# Tuning a nanobody against an AIR9-like A9 domain

The target is an AIR9-like A9 domain-containing protein from the plant order Malpighiales; the sequence may represent just one domain.

Target sequence: MCHAKSVVEDDPLPAIVGLQIIGTAKPGKEVCATGYCTNGTTSCKFAWLRGSDVSSMDYVEGADKASYEITEDDINMYLAVEVKPIDSRARQGQAERIFANDRRKINHQV

Starting nanobody: QVQLQESGGGLVQAGGSLRLSCAVSGITVSSANLYWYRQAPGKQRELVAMILKSGRKFNADSAKGRFTISRDNTKNTVYLQMDNLKPEDTAVYYCNAQNSGRQYWGQGTQVTVSS

Predicted structure:
């Protein structure tokens, strides 16, 4: 039973929708997180992660932009980005994480 | 398996219109997030519009008011209606689908807007 008298349309937290990583996931190439900011999002915090196991990932030091250059260190690793939307009141929305390369390890090459 | 095939690109005068189509097979458009990206020579590929599987639509600020994404679930096709085209809209336009954590790309269709 939804209580209509005191129910107020909430001020929804900032969010990002349609998050994807595009670009070529090979050493020397750049990938980029894309998506649309909603609910008053004015900025996003980015953090990139890599690891040999999808359940045990480490943040890549200094990788805090929407774009990320693939390096030799990423070969045979899973790569992911975590995006935290932030609004003009400094409220933080739910962080979203997605994997690069369709959730496959970065190829060494042929 | 999954294939996306764009069509409808071409040469058009500034101020004109084009409708891009993306025929999708192997997945149902209503079960995927659908995107249009574009890439001009020497520039990074950029998101132009998206339609979520829920039907919610979003446009890039550079395209807001001029471009409209839509889908036809019966024809399993995604569209980009582009109006009031400008020379800076010249690019290869790519259809993209995200379904179950995977991305699928079309081959791209060239749009050239002459002044």
């Amino acid at each position: 039973m939804c209580h209509a008298k005191s129910v107020v349309e909430d001020d929804p937290l900032p969010a990002i929708v349609g998050l994807q990583i595009i670009g070529t996931a090979k050493p020397g190439k750049e990938v980029c997180a894309t998506g649309y900011c909603t609910n008053g999002t004015t900025s996003c915090k980015f953090a990139w992660l890599r690891g040999s196991d999808v359940s045990s990932m480490d943040y890549v030091e200094g990788a805090d932009k929407a774009s990320y250059e693939i390096t030799e260190d990423d070969i045979n690793m899973y790569l992911a980005v975590e995006v935290k939307p932030i609004d003009s009141r400094a409220r933080q929305g739910q962080a979203e994480r997605i994997f690069a390369n369709d959730r496959r390890k970065i190829n060494h090459q042929v | 398996q999954v294939q996306l095939q764009e069509s409808g690109g071409g040469l058009v005068q500034a101020g004109g219109s084009l409708r891009l189509s993306c025929a999708v097979s192997g997945i149902t458009v209503s079960s995927a997030n659908l995107y249009w990206y574009r890439q001009a020579p020497g520039k990074q590929r950029e998101l132009v519009a998206m339609i979520l599987k829920s039907g919610r639509k979003f446009n890039a600020d550079s395209a807001k008011g001029r471009f409209t994404i839509s889908r036809d679930n019966t024809k399993n096709t995604v569209y980009l209606q582009m109006d009031n085209l400008k020379p800076e809209d010249t690019a290869v336009y790519y259809c993209n689908a995200q379904n179950s954590g995977r991305q699928y790309w079309g081959q791209g269709t060239q749009v050239t807007v002459s002044s």

The site spans strand residues including Val17, Gln20, Ile21, Ile22, Glu30, Thr34 and Tyr36, and loop residues Gly18, Gly35 and Asp102. The nanobody meets it with both its CDRs and its framework. Numbering is sequential along each chain, without an antibody scheme.

All structures and binding outcomes here are computed, not measured. Each variant is built from and compared with the incumbent, the best design so far.

## 1. M50F

M50F renders the binder far less potent in the prediction. Met50, in CDR2, lies against the target's Val17, Gly18, Gly35 and Tyr36. The variant cannot be placed reliably, perhaps because a rigid ring fits poorly where a flexible chain approaches two glycines.

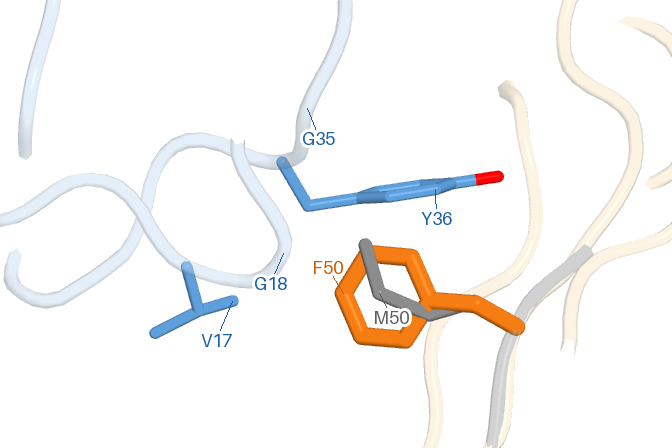
M50F (old side chain gray, new orange) laid onto the earlier pose, with target Val17, Gly18, Gly35 and Tyr36 in blue. Only one of the repeated predictions is pictured each time, with dashes for its possible hydrogen bonds; the discussion ignores those that don't recur across predictions.

## 2. N96Y

The predicted outcome for N96Y is a large loss. Asn96, in CDR3, hydrogen-bonds to the target's Gln20. Tyrosine leaves the pose uncertain, and probably cannot reproduce that short amide pairing.

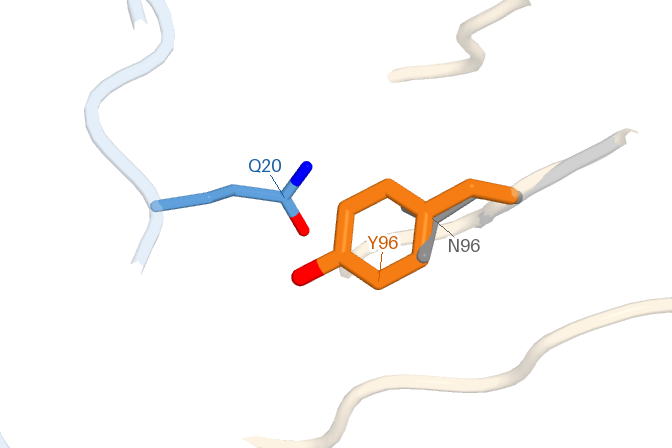
N96Y laid onto the earlier pose, with target Gln20.

## 3. N33L+Q98T

Under N33L+Q98T, modelled binding is much worse. Asn33 in CDR1 only grazes the target's Gly18, while Gln98 in CDR3 hydrogen-bonds to the Leu19 backbone and rests on Gln20. Threonine may be too short to reach this patch, but no dependable complex emerges and either change could be responsible.

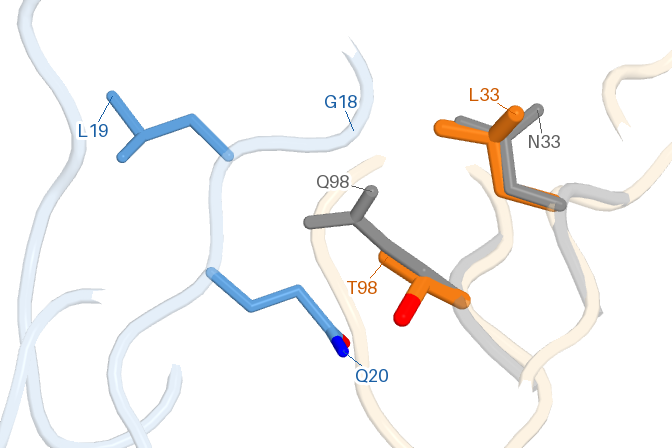
N33L+Q98T laid onto the earlier pose, with target Gly18, Leu19 and Gln20.

## 4. F58L

The computed call for F58L is that binding is sharply down. Phe58, in CDR2, covers the target's Val17, Tyr36 and Thr38. Leucine is also hydrophobic, yet the pose becomes doubtful, suggesting that the ring's shape matters.

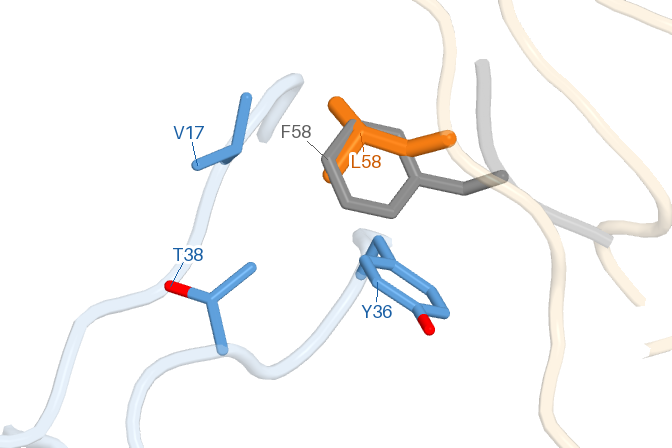
F58L with target Val17, Tyr36 and Thr38.

## 5. N33T+F58W

The N33T+F58W variant is predicted to be much the weaker binder, with no trustworthy placement. Tryptophan keeps position 58 aromatic but may be too broad for the Val17 and Tyr36 patch. The change at the binder's Asn33, which skims Gly18, could also contribute.

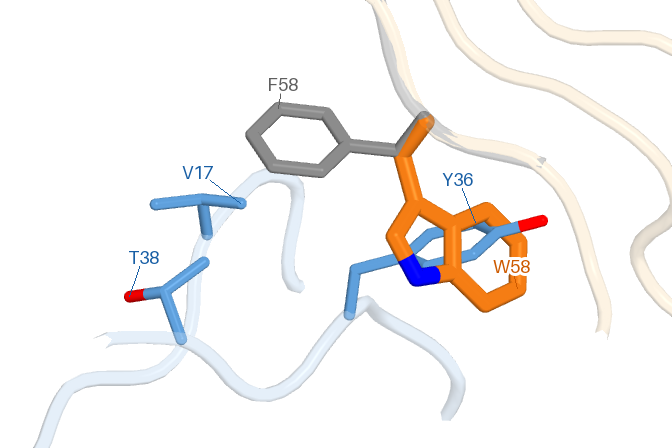
F58W laid onto the earlier pose, with target Val17, Tyr36 and Thr38.

## 6. M50R

M50R makes the binder far less potent in the model. It puts a long, charged side chain where methionine meets the target's uncharged Val17, Gly18, Gly35 and Tyr36. The pose is unresolved; both bulk and buried charge are plausible causes.

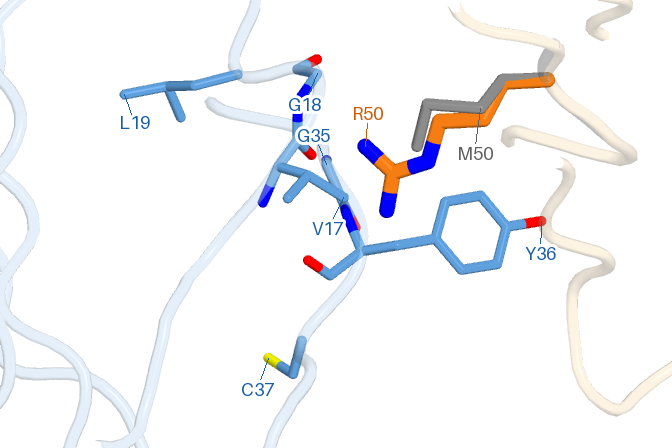
M50R laid onto the earlier pose, with target residues including Val17, Gly18, Gly35 and Tyr36.

## 7. G101L

Against the incumbent, G101L is a large predicted loss. Gly101 in CDR3 hardly reaches the target's Asp102, so contacts do not explain why the pose becomes unreliable. The loop may need glycine's backbone freedom.

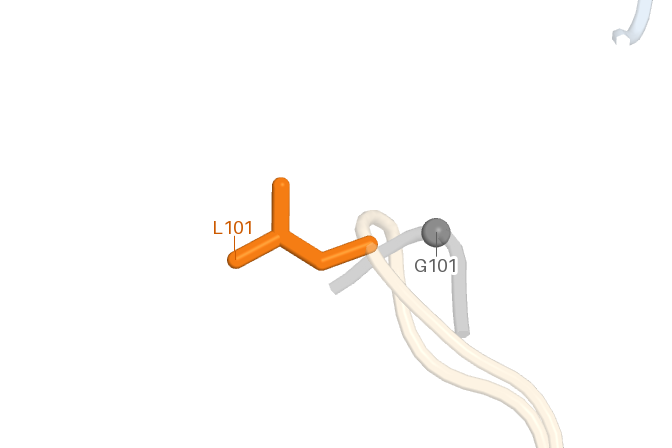
G101L laid onto the earlier pose, with no target residue close enough to draw.

## 8. Y35V+R102M

With Y35V+R102M, expected binding is much worse. Tyr35 in CDR1 hydrogen-bonds to the target's Gly18 backbone and lies over Gly18 and Gln20; Arg102 in CDR3 leans on the target's Asp102. The changes remove a ring, a hydroxyl and a positive charge together, and the uncertain model cannot apportion the loss.

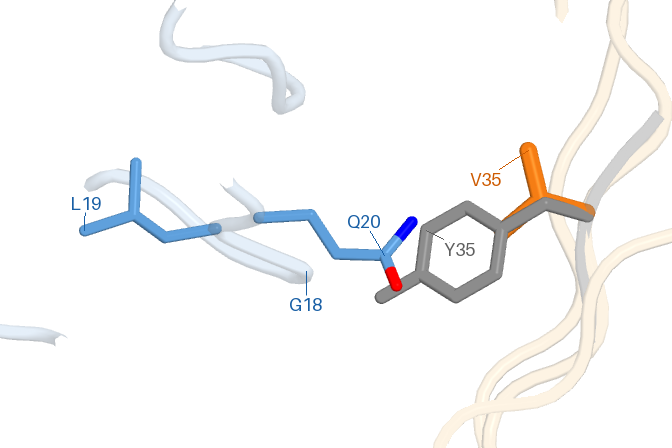
Y35V laid onto the earlier pose, with target Gly18, Leu19 and Gln20.

## 9. Y35K

For Y35K, predicted binding is steeply down. Lysine can donate a hydrogen bond, but offers no flat face for the target's Gly18 and Gln20. No convincing pose forms, suggesting that a donor alone cannot replace tyrosine.

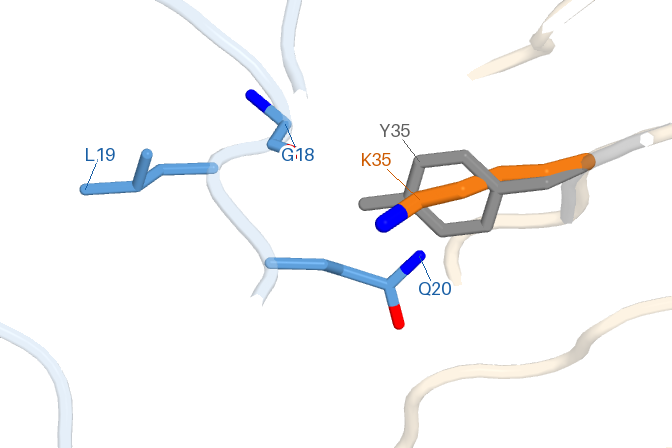
Y35K laid onto the earlier pose, with target Gly18, Leu19 and Gln20.

## 10. Y35P+G101P

The Y35P+G101P variant is computed to be far weaker, and its placement is unclear. Proline cannot make Tyr35's hydrogen bond to the target's Gly18, and it constrains the binder's backbone at both positions. Either change might suffice.

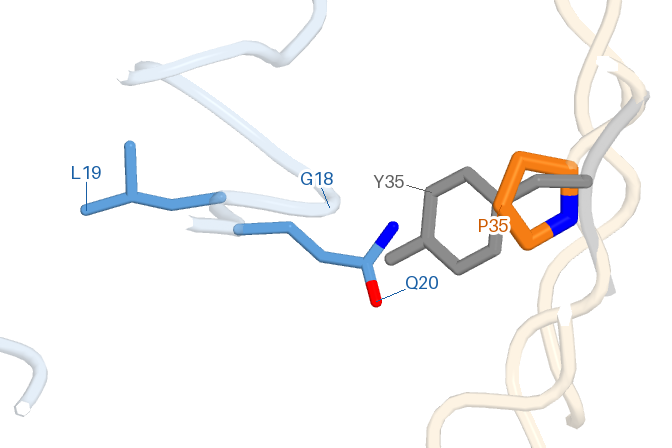
Y35P laid onto the earlier pose, with target Gly18, Leu19 and Gln20.

## 11. N96F

N96F leaves the binder much less potent by prediction. Phenylalanine has no polar group to take over Asn96's hydrogen bond to the target's Gln20. As with tyrosine, the complex is poorly defined, so this position seems to favor a small polar side chain.

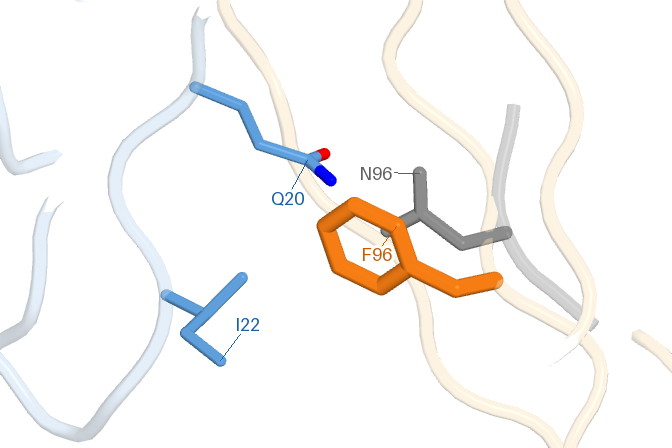
N96F with target Gln20 and Ile22.

## 12. Y35L

The modelled outcome for Y35L is a large loss, without a credible pose. Leucine supplies hydrophobic bulk but cannot hydrogen-bond to the target's Gly18. Every replacement so far discards both ring and hydroxyl, and the site may want the two together.

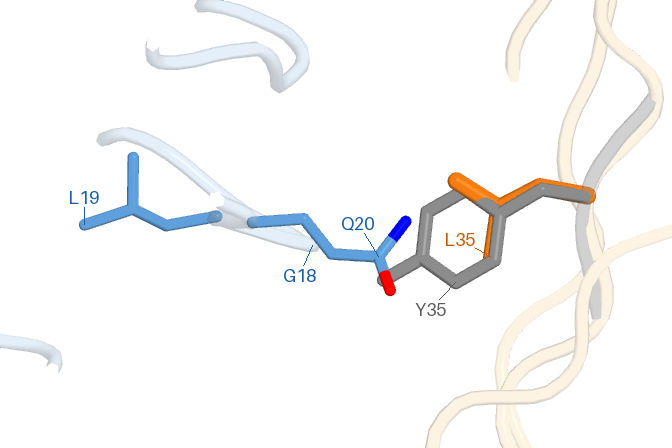
Y35L laid onto the earlier pose, with target Gly18, Leu19 and Gln20.

## 13. M50Y

Under M50Y, predicted binding is far worse and the pose again unsettled. Tyrosine joins phenylalanine and arginine in being larger than methionine, which points to limited room against the target's Val17, Gly18, Gly35 and Tyr36.

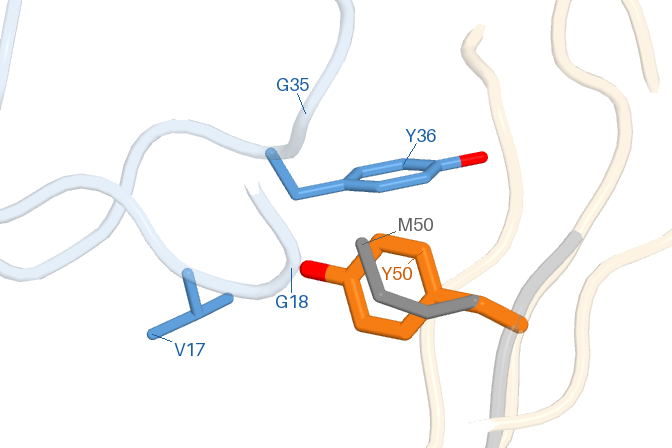
M50Y laid onto the earlier pose, with target Val17, Gly18, Gly35 and Tyr36.

## 14. N59K+G101K

The call for N59K+G101K is that computed binding is well down. Asn59 in CDR2 only brushes the target's Tyr36, as Gly101 does Asp102. Such faint contacts do not account for the loss of a reliable pose. Removing glycine is a suspect, though N59K is not tested alone.

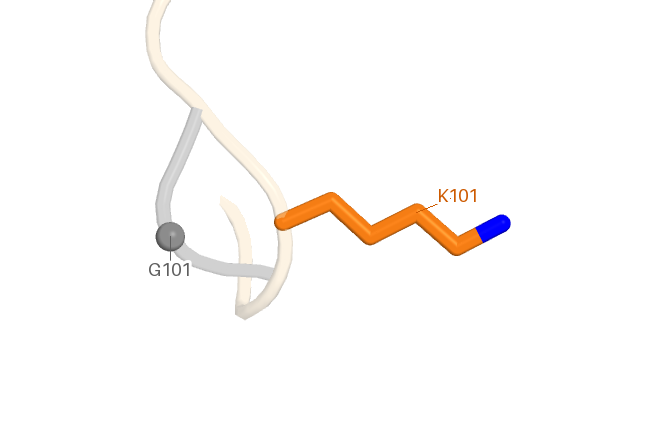
G101K laid onto the earlier pose, with no target residue close enough to draw.

## 15. R102K

The R102K variant is predicted to be neither stronger nor weaker. Lysine sits against the target's Asp102 as arginine did, presumably helped by keeping the positive charge. Elsewhere, the binder's Phe58 loses contact with Thr38. The starting design remains the incumbent.

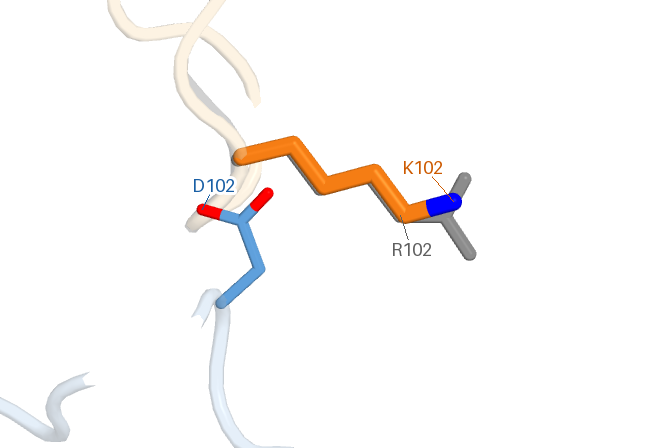
R102K with target Asp102.

## 16. L52I+Q98N

L52I+Q98N renders the binder more potent in the prediction. In CDR2, Leu52 only skimmed the target's Val17 and Gly18, whereas Ile52 settles against Val17. In CDR3, Gln98 hydrogen-bonded to the Leu19 backbone and rested on Gln20; the shorter Asn98 hydrogen-bonds to Gln20 instead. Closer hydrophobic contact and the new amide pairing could each help, so neither gets sole credit. Both changes carry forward in the new incumbent.

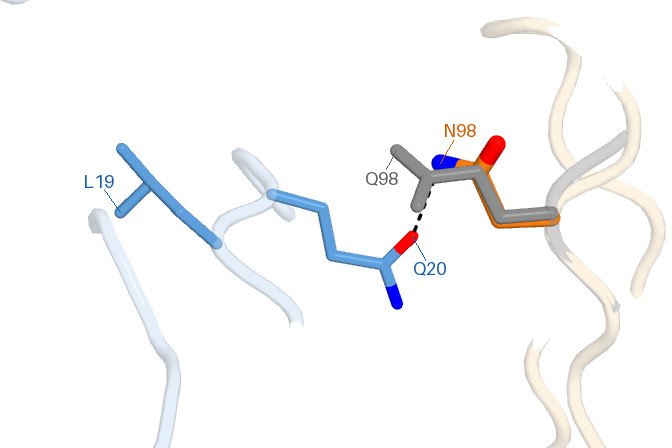
Q98N with target Leu19 and Gln20.

## 17. Q103Y

Relative to that incumbent, Q103Y is a large predicted loss. Gln103, in CDR3, lies along the target's Gln20 and hydrogen-bonds to the Ile21 backbone. Tyrosine gives no dependable pose, probably because its ring cannot put a polar group where the amide sat.

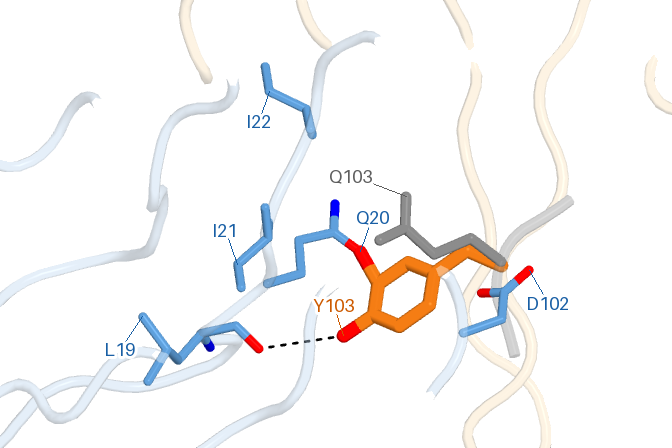
Q103Y with target Leu19, Gln20, Ile21, Ile22 and Asp102.

## 18. M50I

With M50I, modelled binding is better. The incumbent's Met50 presses against the target's Val17, Gly18 and Tyr36, while Ile50 touches them only lightly, and the binder's Ile52 loses its close contact with Val17. The contacts therefore do not explain the gain. A compact, β-branched side chain may suit the strand or ease crowding, consistent with the losses for larger residues here. M50I is kept.

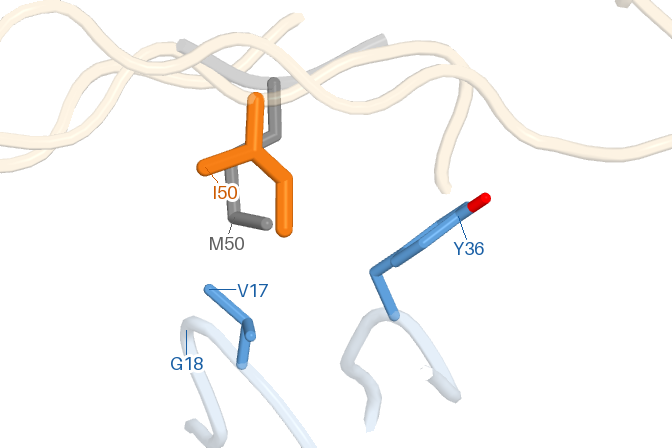
M50I with target Val17, Gly18 and Tyr36.

## The best design

The best design carries M50I+L52I+Q98N. It is predicted to bind far better than the starting nanobody, with a confidently modelled interface.

Final sequence: QVQLQESGGGLVQAGGSLRLSCAVSGITVSSANLYWYRQAPGKQRELVAIIIKSGRKFNADSAKGRFTISRDNTKNTVYLQMDNLKPEDTAVYYCNANNSGRQYWGQGTQVTVSS

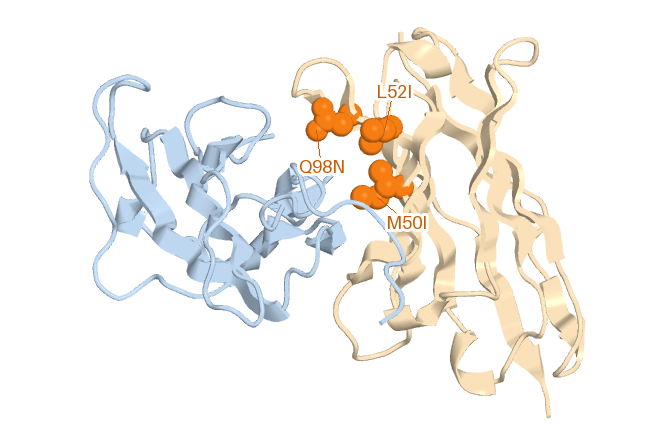
The final complex, with the target pale blue, the binder pale orange and the changed side chains as orange spheres.

## What this target wants

The predictions favor polar partners around the target's Gln20. The binder's Tyr37, Asn96 and Asn98 hydrogen-bond to it, while Tyr35 and Gln103 lie against it and bond to the backbone of Gly18 and Ile21, respectively. Keep tyrosine at 35 and amides at 96, 98 and 103, remembering that Asn98 arrived together with Ile52.

Beside the target's Val17 and Tyr36, the models prefer phenylalanine at binder position 58 and compact isoleucine at 50. Near the target's Asp102, arginine and lysine serve about equally at binder position 102.

The framework also carries the interface, though these positions are not varied: Tyr37, Arg45 and Trp105 surround the target's Ile22, Tyr37 bonds to Thr34, Gln44 bonds to Glu30, and Leu47 covers Gly35.

The predictions argue against aromatic rings at binder positions 50, 96 and 103, arginine at 50, leucine at 58, and replacing Tyr35 or Gly101.